The target is a bacterial lipocalin-like domain-containing protein.

Target sequence: MKLKLFFMIALFFLFAGCEYETSLTDEHKIPVDKAVLGLWEAVPEKKRVSDPKDRVSDSEERLMVLKYTDTEYIVHYPTGDEGFYFKGYPIRIGGISCVQIQLIGDSNGDIKSGDRKYHVVSYQFVNGELEIKTMNTDLVDKNIKDRNKLKTAFLKNKNKGELFTNPVRFKRAVKKS

Starting binder: MKLDKELKKELKKLAKEIADKNPEKKESLEEFFEVLEDFMEEYDEIYETAAKNFAKILVSLMKEMLEKLKKK

Co-folded model of the target and the binder:
Amino acid sequence: MKLKLFFMIALFFLFAGCEYETSLTDEHKIPVDKAVLGLWEAVPEKKRVSDPKDRVSDSEERLMVLKYTDTEYIVHYPTGDEGFYFKGYPIRIGGISCVQIQLIGDSNGDIKSGDRKYHVVSYQFVNGELEIKTMNTDLVDKNIKDRNKLKTAFLKNKNKGELFTNPVRFKRAVKKS
Amino acid sequence: MKLDKELKKELKKLAKEIADKNPEKKESLEEFFEVLEDFMEEYDEIYETAAKNFAKILVSLMKEMLEKLKKK
Repeated sequence: MKLKLFFMIALFFLFAGCEYETSLTDEHKIPVDKAVLGLWEAVPEKKRVSDPKDRVSDSEERLMVLKYTDTEYIVHYPTGDEGFYFKGYPIRIGGISCVQIQLIGDSNGDIKSGDRKYHVVSYQFVNGELEIKTMNTDLVDKNIKDRNKLKTAFLKNKNKGELFTNPVRFKRAVKKS
Repeated sequence: MKLDKELKKELKKLAKEIADKNPEKKESLEEFFEVLEDFMEEYDEIYETAAKNFAKILVSLMKEMLEKLKKK
């Protein structure tokens, strides 16, 4: 019996609920942040202990962030055979620093460029942990297909604290002994 | 965990072609492969299938980058 299916379903709901049909911009000129590079482990949500059989070990839900070019990341999350692969690049729009994400592959291989979906995330460090939030589809309609309209919707909401939501926390992976 | 030798050879060929057309990407790609190889070596047991799949996705992505550079 594979408890990893539960992980993939939970991760899928987060990304499927937040994906967009286009990017805010295709331009990537901001250098990647070296502080986010490397291997990270998801910090468990508190009170997940009610039924341990429903849960894969939290150390198996790892995030790998690599510098692909000076201005682009490659991300594998969760790491392992059933994970998703993303290309990411820092952007700054309306004074808001965030990261444009593009889904580029999964366990079946690469996703053709015409079928790729997009996400926008923000991050910050909280007590040495990496906190990642995703753009709120209740504020910025995920059905917008026109880039200029998407950017306008983003800018309309730039001063709202909930523009990015659904935080997930990561700590740097501990080396194996 | 080691990249498939044929996939690794193809990735190195693509990286060279990309660097020839855009020298500023050479150092970034070399750094990327060094980090990737260190990561895969540490997690060899868990990532065997993922490493092969990742290499195929990287080939596809680097071919896209090369095509964009050729059309400029």

All structures and binding effects here, however plausible, are computed predictions rather than measurements.

The first step makes two replacements in the binder: E42L, where glutamate grazes the target's K175 and K176, and L58Y, where leucine grazes its I74. Provided both are present, the binder's hold is predicted to loosen. No reliable pose emerges, so the cause is unclear, and the starting design remains the parent.

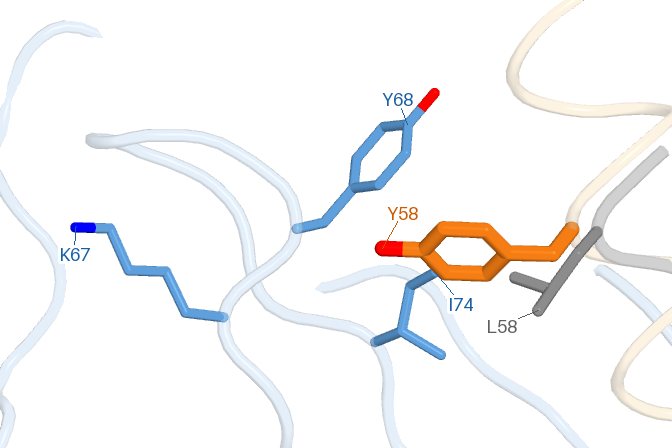
L58Y beside the target's K67, Y68 and I74, with the old side chain gray, the new one orange and target residues blue. Each close-up shows one of several predicted models, with close polar atoms joined by dashes; a bond that most other predictions lack is treated as absent in the text.

Next come S28L, I57T and M65I. The binder's S28 hydrogen-bonds to target D70, its I57 rests on target Y85, I104, G105, G109 and D110, and its M65 lies against target Y68. Under these replacements, predicted affinity drops sharply and the pose is uncertain. Threonine may be too polar for its partly greasy site, though any of the three could be responsible.

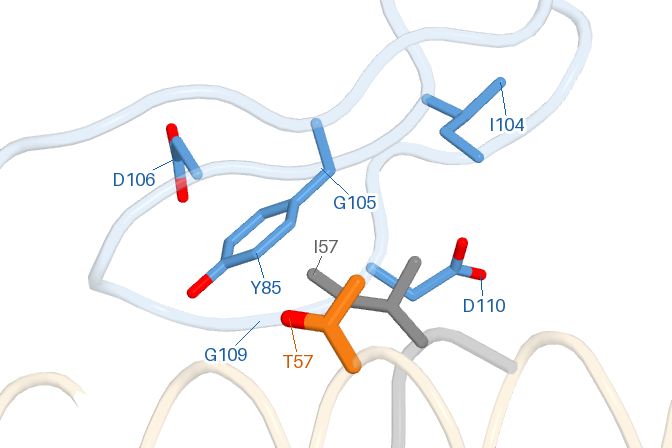
I57T with the target's Y85, I104 and D110.

S28E and I57Y revisit two of those sites, joined by M62I, whose methionine touches target Y68. With these installed, the design is expected to prove a far inferior binder. It has no dependable pose; glutamate might repel target D70, or tyrosine might crowd its site.

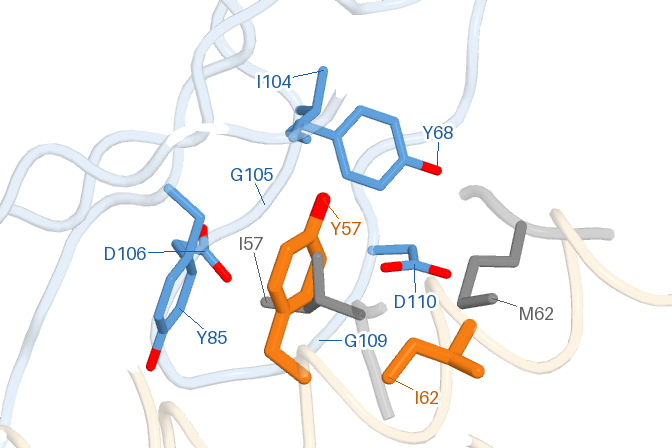
I57Y and M62I with the target's Y68, Y85 and I104.

V35E changes a valine that brushes target L66, while F54V changes a ring nestled among target M64, L66, I74 and Y85. The computed verdict is reduced binding. No convincing complex forms, plausibly because both replacements take hydrophobic surface away from a hydrophobic patch.

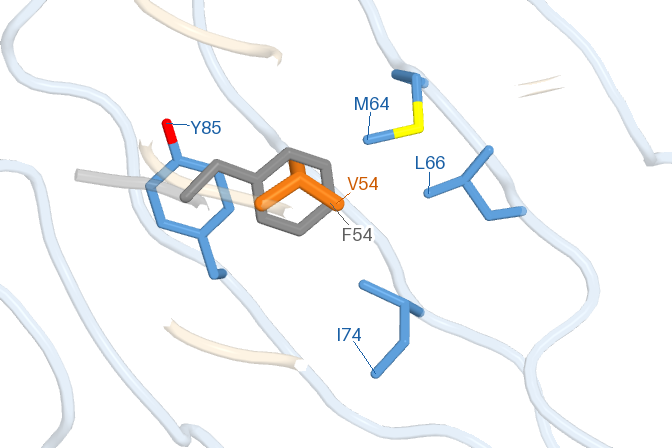
F54V with the target's M64, L66, I74 and Y85.

Now, when it comes to L61H, which replaces a leucine lying against target Y68, I74 and K87, predicted binding gets worse. The pose is unresolved, but a rigid, polar ring probably suits this site less than a small aliphatic group.

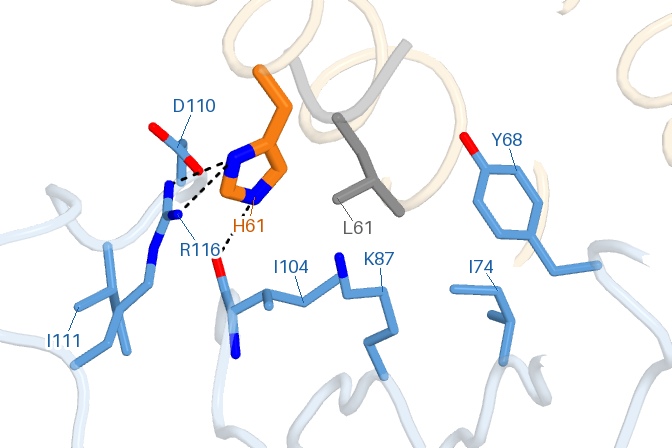
L61H with the target's Y68, I74 and K87.

The next step pairs F39Y, where phenylalanine touches target L39 and M64, with I57V, at the site beside target Y85 and I104. Next to the parent, this variant is predicted to bind better, and it becomes the new parent. The binder's Y39 leaves target L39 but keeps M64 and hydrogen-bonds to H76, while its V57 retains target Y85, I104 and D110. The added hydroxyl or the trimmer side chain could explain the gain.

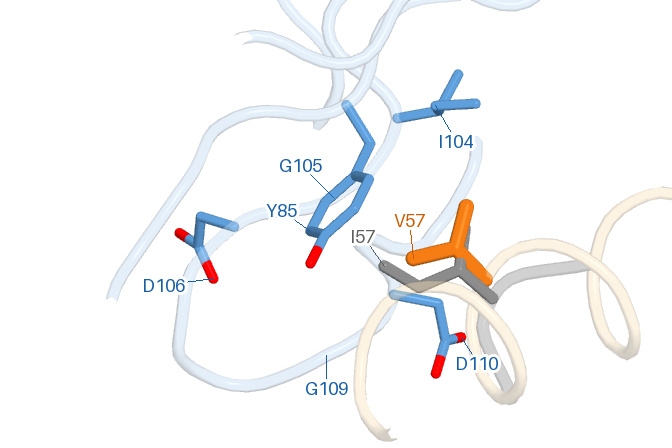
I57V with the target's Y85, I104 and D110.

L61I alters a leucine now touching target Y68, I74 and I104, and E64D shortens a glutamate salt-bridged to target R116. Provided both are present, the modelled grip loosens. Aspartate keeps the salt bridge, but isoleucine loses target I74. Poorer packing may contribute, as may the weaker helix-forming tendency of both new residues.

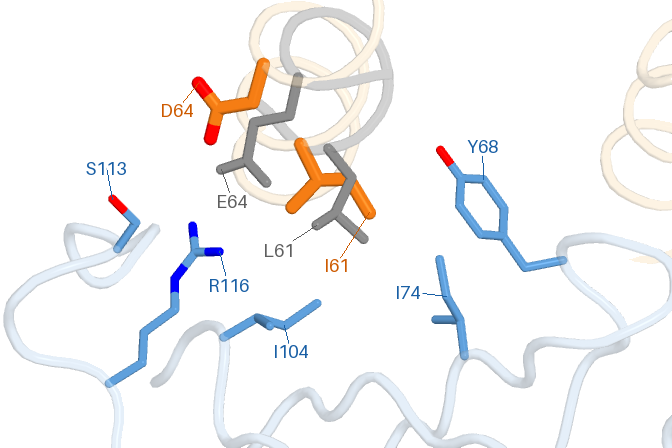
L61I and E64D with the target's Y68, I74, I104 and R116.

I46L, N53T and L61V follow. The binder's I46 skims target D81; its N53 touches target Y85 and G109 and hydrogen-bonds to the S107 backbone; its L61 sits as before. Under this trio, predicted affinity goes up greatly, and all three are carried forward. Leucine has no stable partner, threonine rests on target Y85 and S107, and valine keeps only target I104. These sparser contacts don't explain the gain, and no replacement can be credited alone.

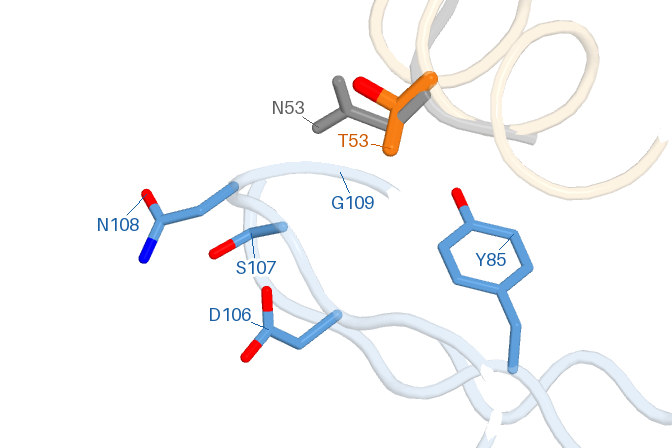
N53T with the target's Y85, S107 and G109.

S28G removes a serine now only skimming target Y68, T69 and D70, and F54E replaces the ring among target M64, I74, H76 and Y85. With these installed, the binder is predicted to be far inferior, and its placement is uncertain. Burying a charge on a greasy patch is likely costly, and glycine may weaken the helix.

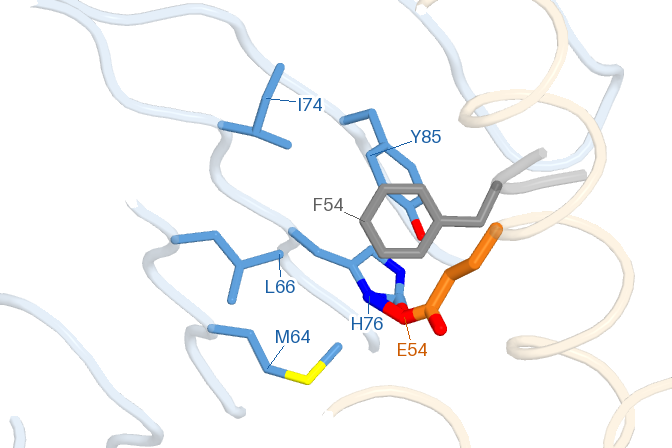
F54E with the target's M64, I74, H76 and Y85.

V57Y comes alone, replacing the valine against target Y85, I104 and D110. The computed verdict is greatly reduced binding. No trustworthy pose is found, suggesting that the site lacks room for a ring, which fits the earlier tyrosine variant too.

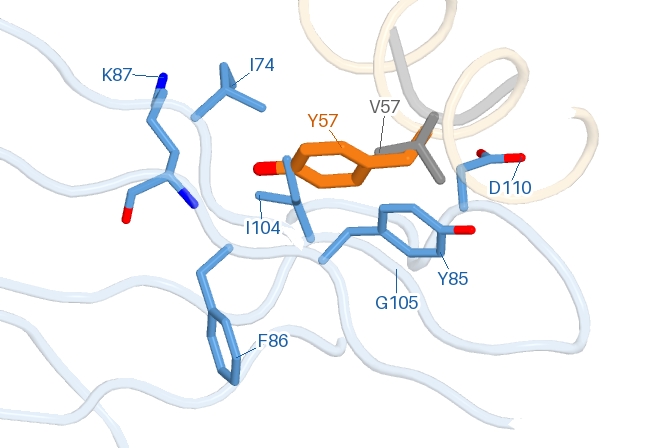
V57Y laid onto the parent's pose, with the target's Y85, I104 and D110.

E31T changes a glutamate now just grazing target K67, and F32L changes a ring spanning target L66, Y68 and I74. For this pair, predicted binding gets worse. Threonine finds no lasting partner, and leucine falls short of target I74, although the binder's L58 picks up that contact. The ring's reach may matter, as may the lost charge near the lysine.

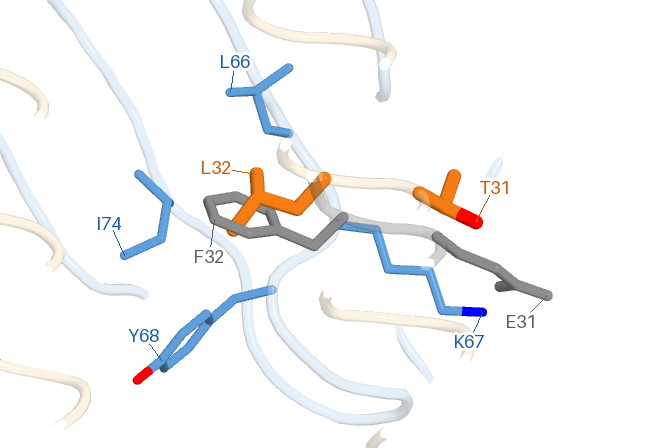
F32L and E31T with the target's L66, K67, Y68 and I74.

V57H returns to the valine beside target Y85 and I104, while E64T changes the salt-bridge partner of target R116. Next to the parent, the variant is expected to bind far worse. With no clear pose, both the ring's bulk and the missing charge are suspects.

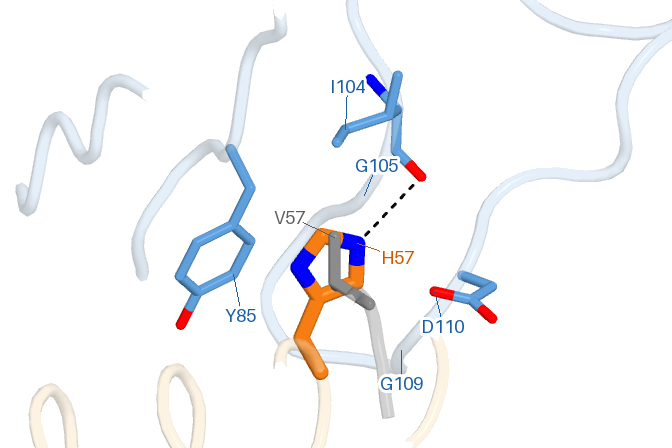
V57H with the target's Y85, I104 and D110.

S28V replaces only the serine skimming target Y68, T69 and D70. Provided it is present, the predicted hold tightens, making this the new parent. Valine settles against target K67 and T69, probably covering their nonpolar portions. Leucine, glutamate and glycine were tried here only alongside other replacements, so their own effects remain unknown.

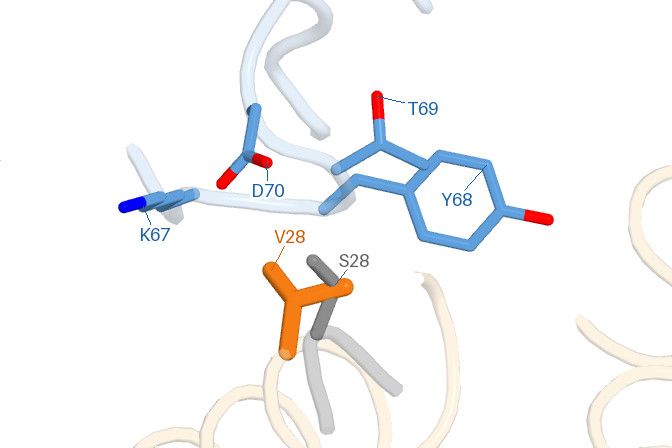
S28V with the target's K67, Y68, T69 and D70.

F32Y adds a hydroxyl to the ring on target L66, Y68 and I74, and Y47L replaces a tyrosine that touches and hydrogen-bonds to target H76. Under these two, computed affinity falls steeply and no firm pose remains. A buried hydroxyl, a lost hydrogen bond, or both could be the cause.

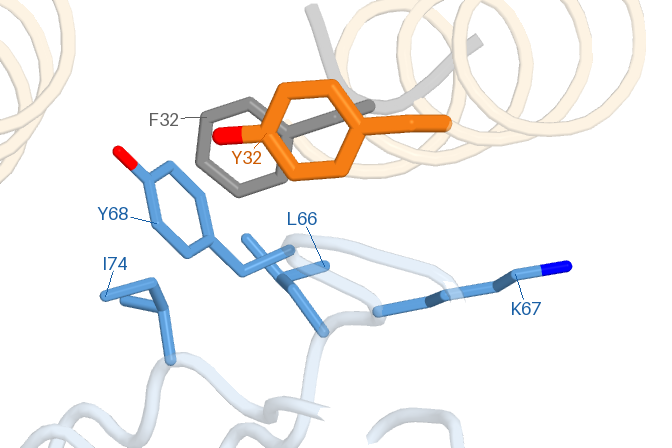
F32Y with the target's L66, Y68 and I74.

L46G removes a leucine now resting on target P78, and M62S shrinks the methionine against target Y68. With both installed, the design is predicted to be a much poorer binder. Glycine just brushes target D81 and serine hydrogen-bonds to target Y68, while the binder's V28, L29 and F32 each lose a contact. The new bond apparently cannot offset thinner packing and a possibly floppier helix.

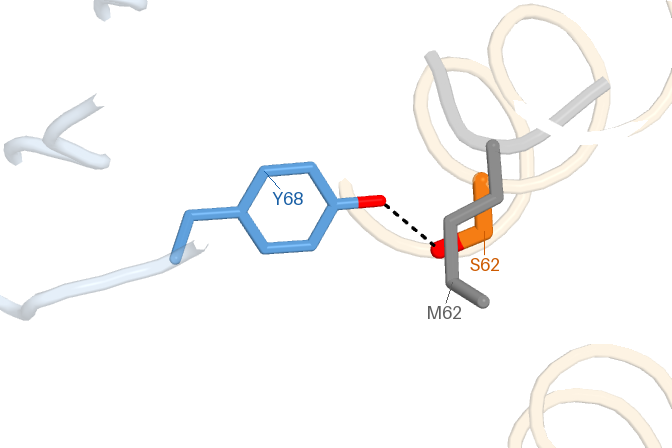
M62S with the target's Y68.

K12E changes a lysine with no regular target contact, and A50E an alanine that grazes target H76 and Y85. The predicted verdict is improved binding, and both are kept. The binder's E12 stays off the interface, while its E50 lies against target H76 and hydrogen-bonds to target Y85. That new bond is a plausible explanation, though the two replacements are never separated.

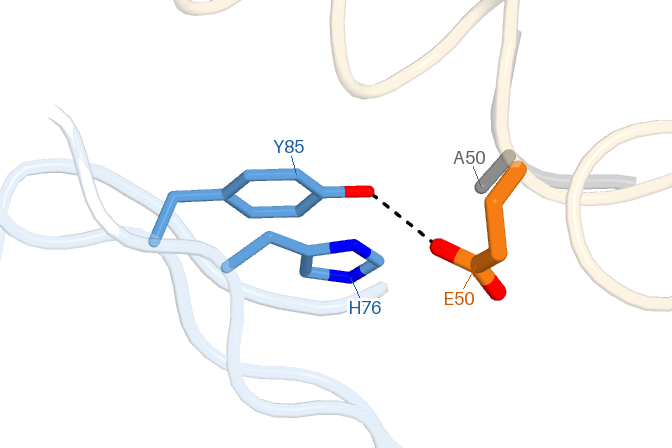
A50E with the target's H76 and Y85.

This design is the best overall, with a confidently modelled interface and far better predicted binding than the start. It carries K12E, S28V, F39Y, I46L, A50E, N53T, I57V and L61V.

Final binder: MKLDKELKKELEKLAKEIADKNPEKKEVLEEFFEVLEDYMEEYDELYETEAKTFAKVLVSVMKEMLEKLKKK

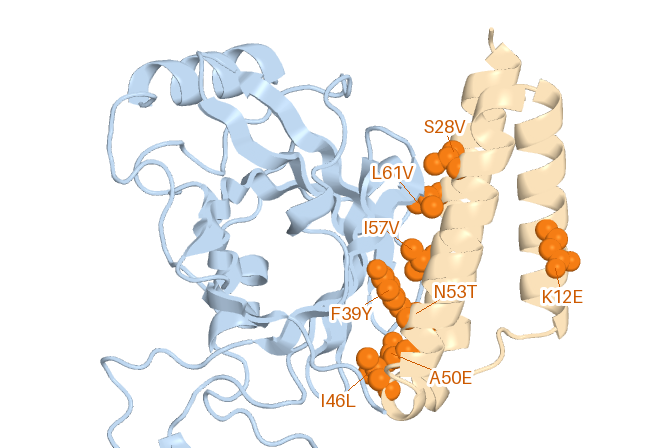
The final complex, with the target pale blue, the binder pale orange and side chains that differ from the start as orange spheres.

The predictions favor a binder whose second and third helices cover the target's strands with well-sized hydrophobic groups. Phenylalanines at binder positions 32 and 54 span the patch around target M64, L66, Y68 and I74. Compact valines suit positions 57 and 61, against target I104, and position 28, against target K67 and T69. Binder Y39 covers target L39 and M64, while methionines at 62 and 65 lie on target Y68.

Around that core, the models favor polar groups with partners: binder Y47 bonding to target H76, binder E50 to target Y85, and binder E64 to target R116. The clearest things to avoid are tyrosine at 57 and histidine at 61. Evidence from combined replacements also argues against shrinking either core phenylalanine, putting charge on the hydrophobic patch, or placing glycine in the contacting helices.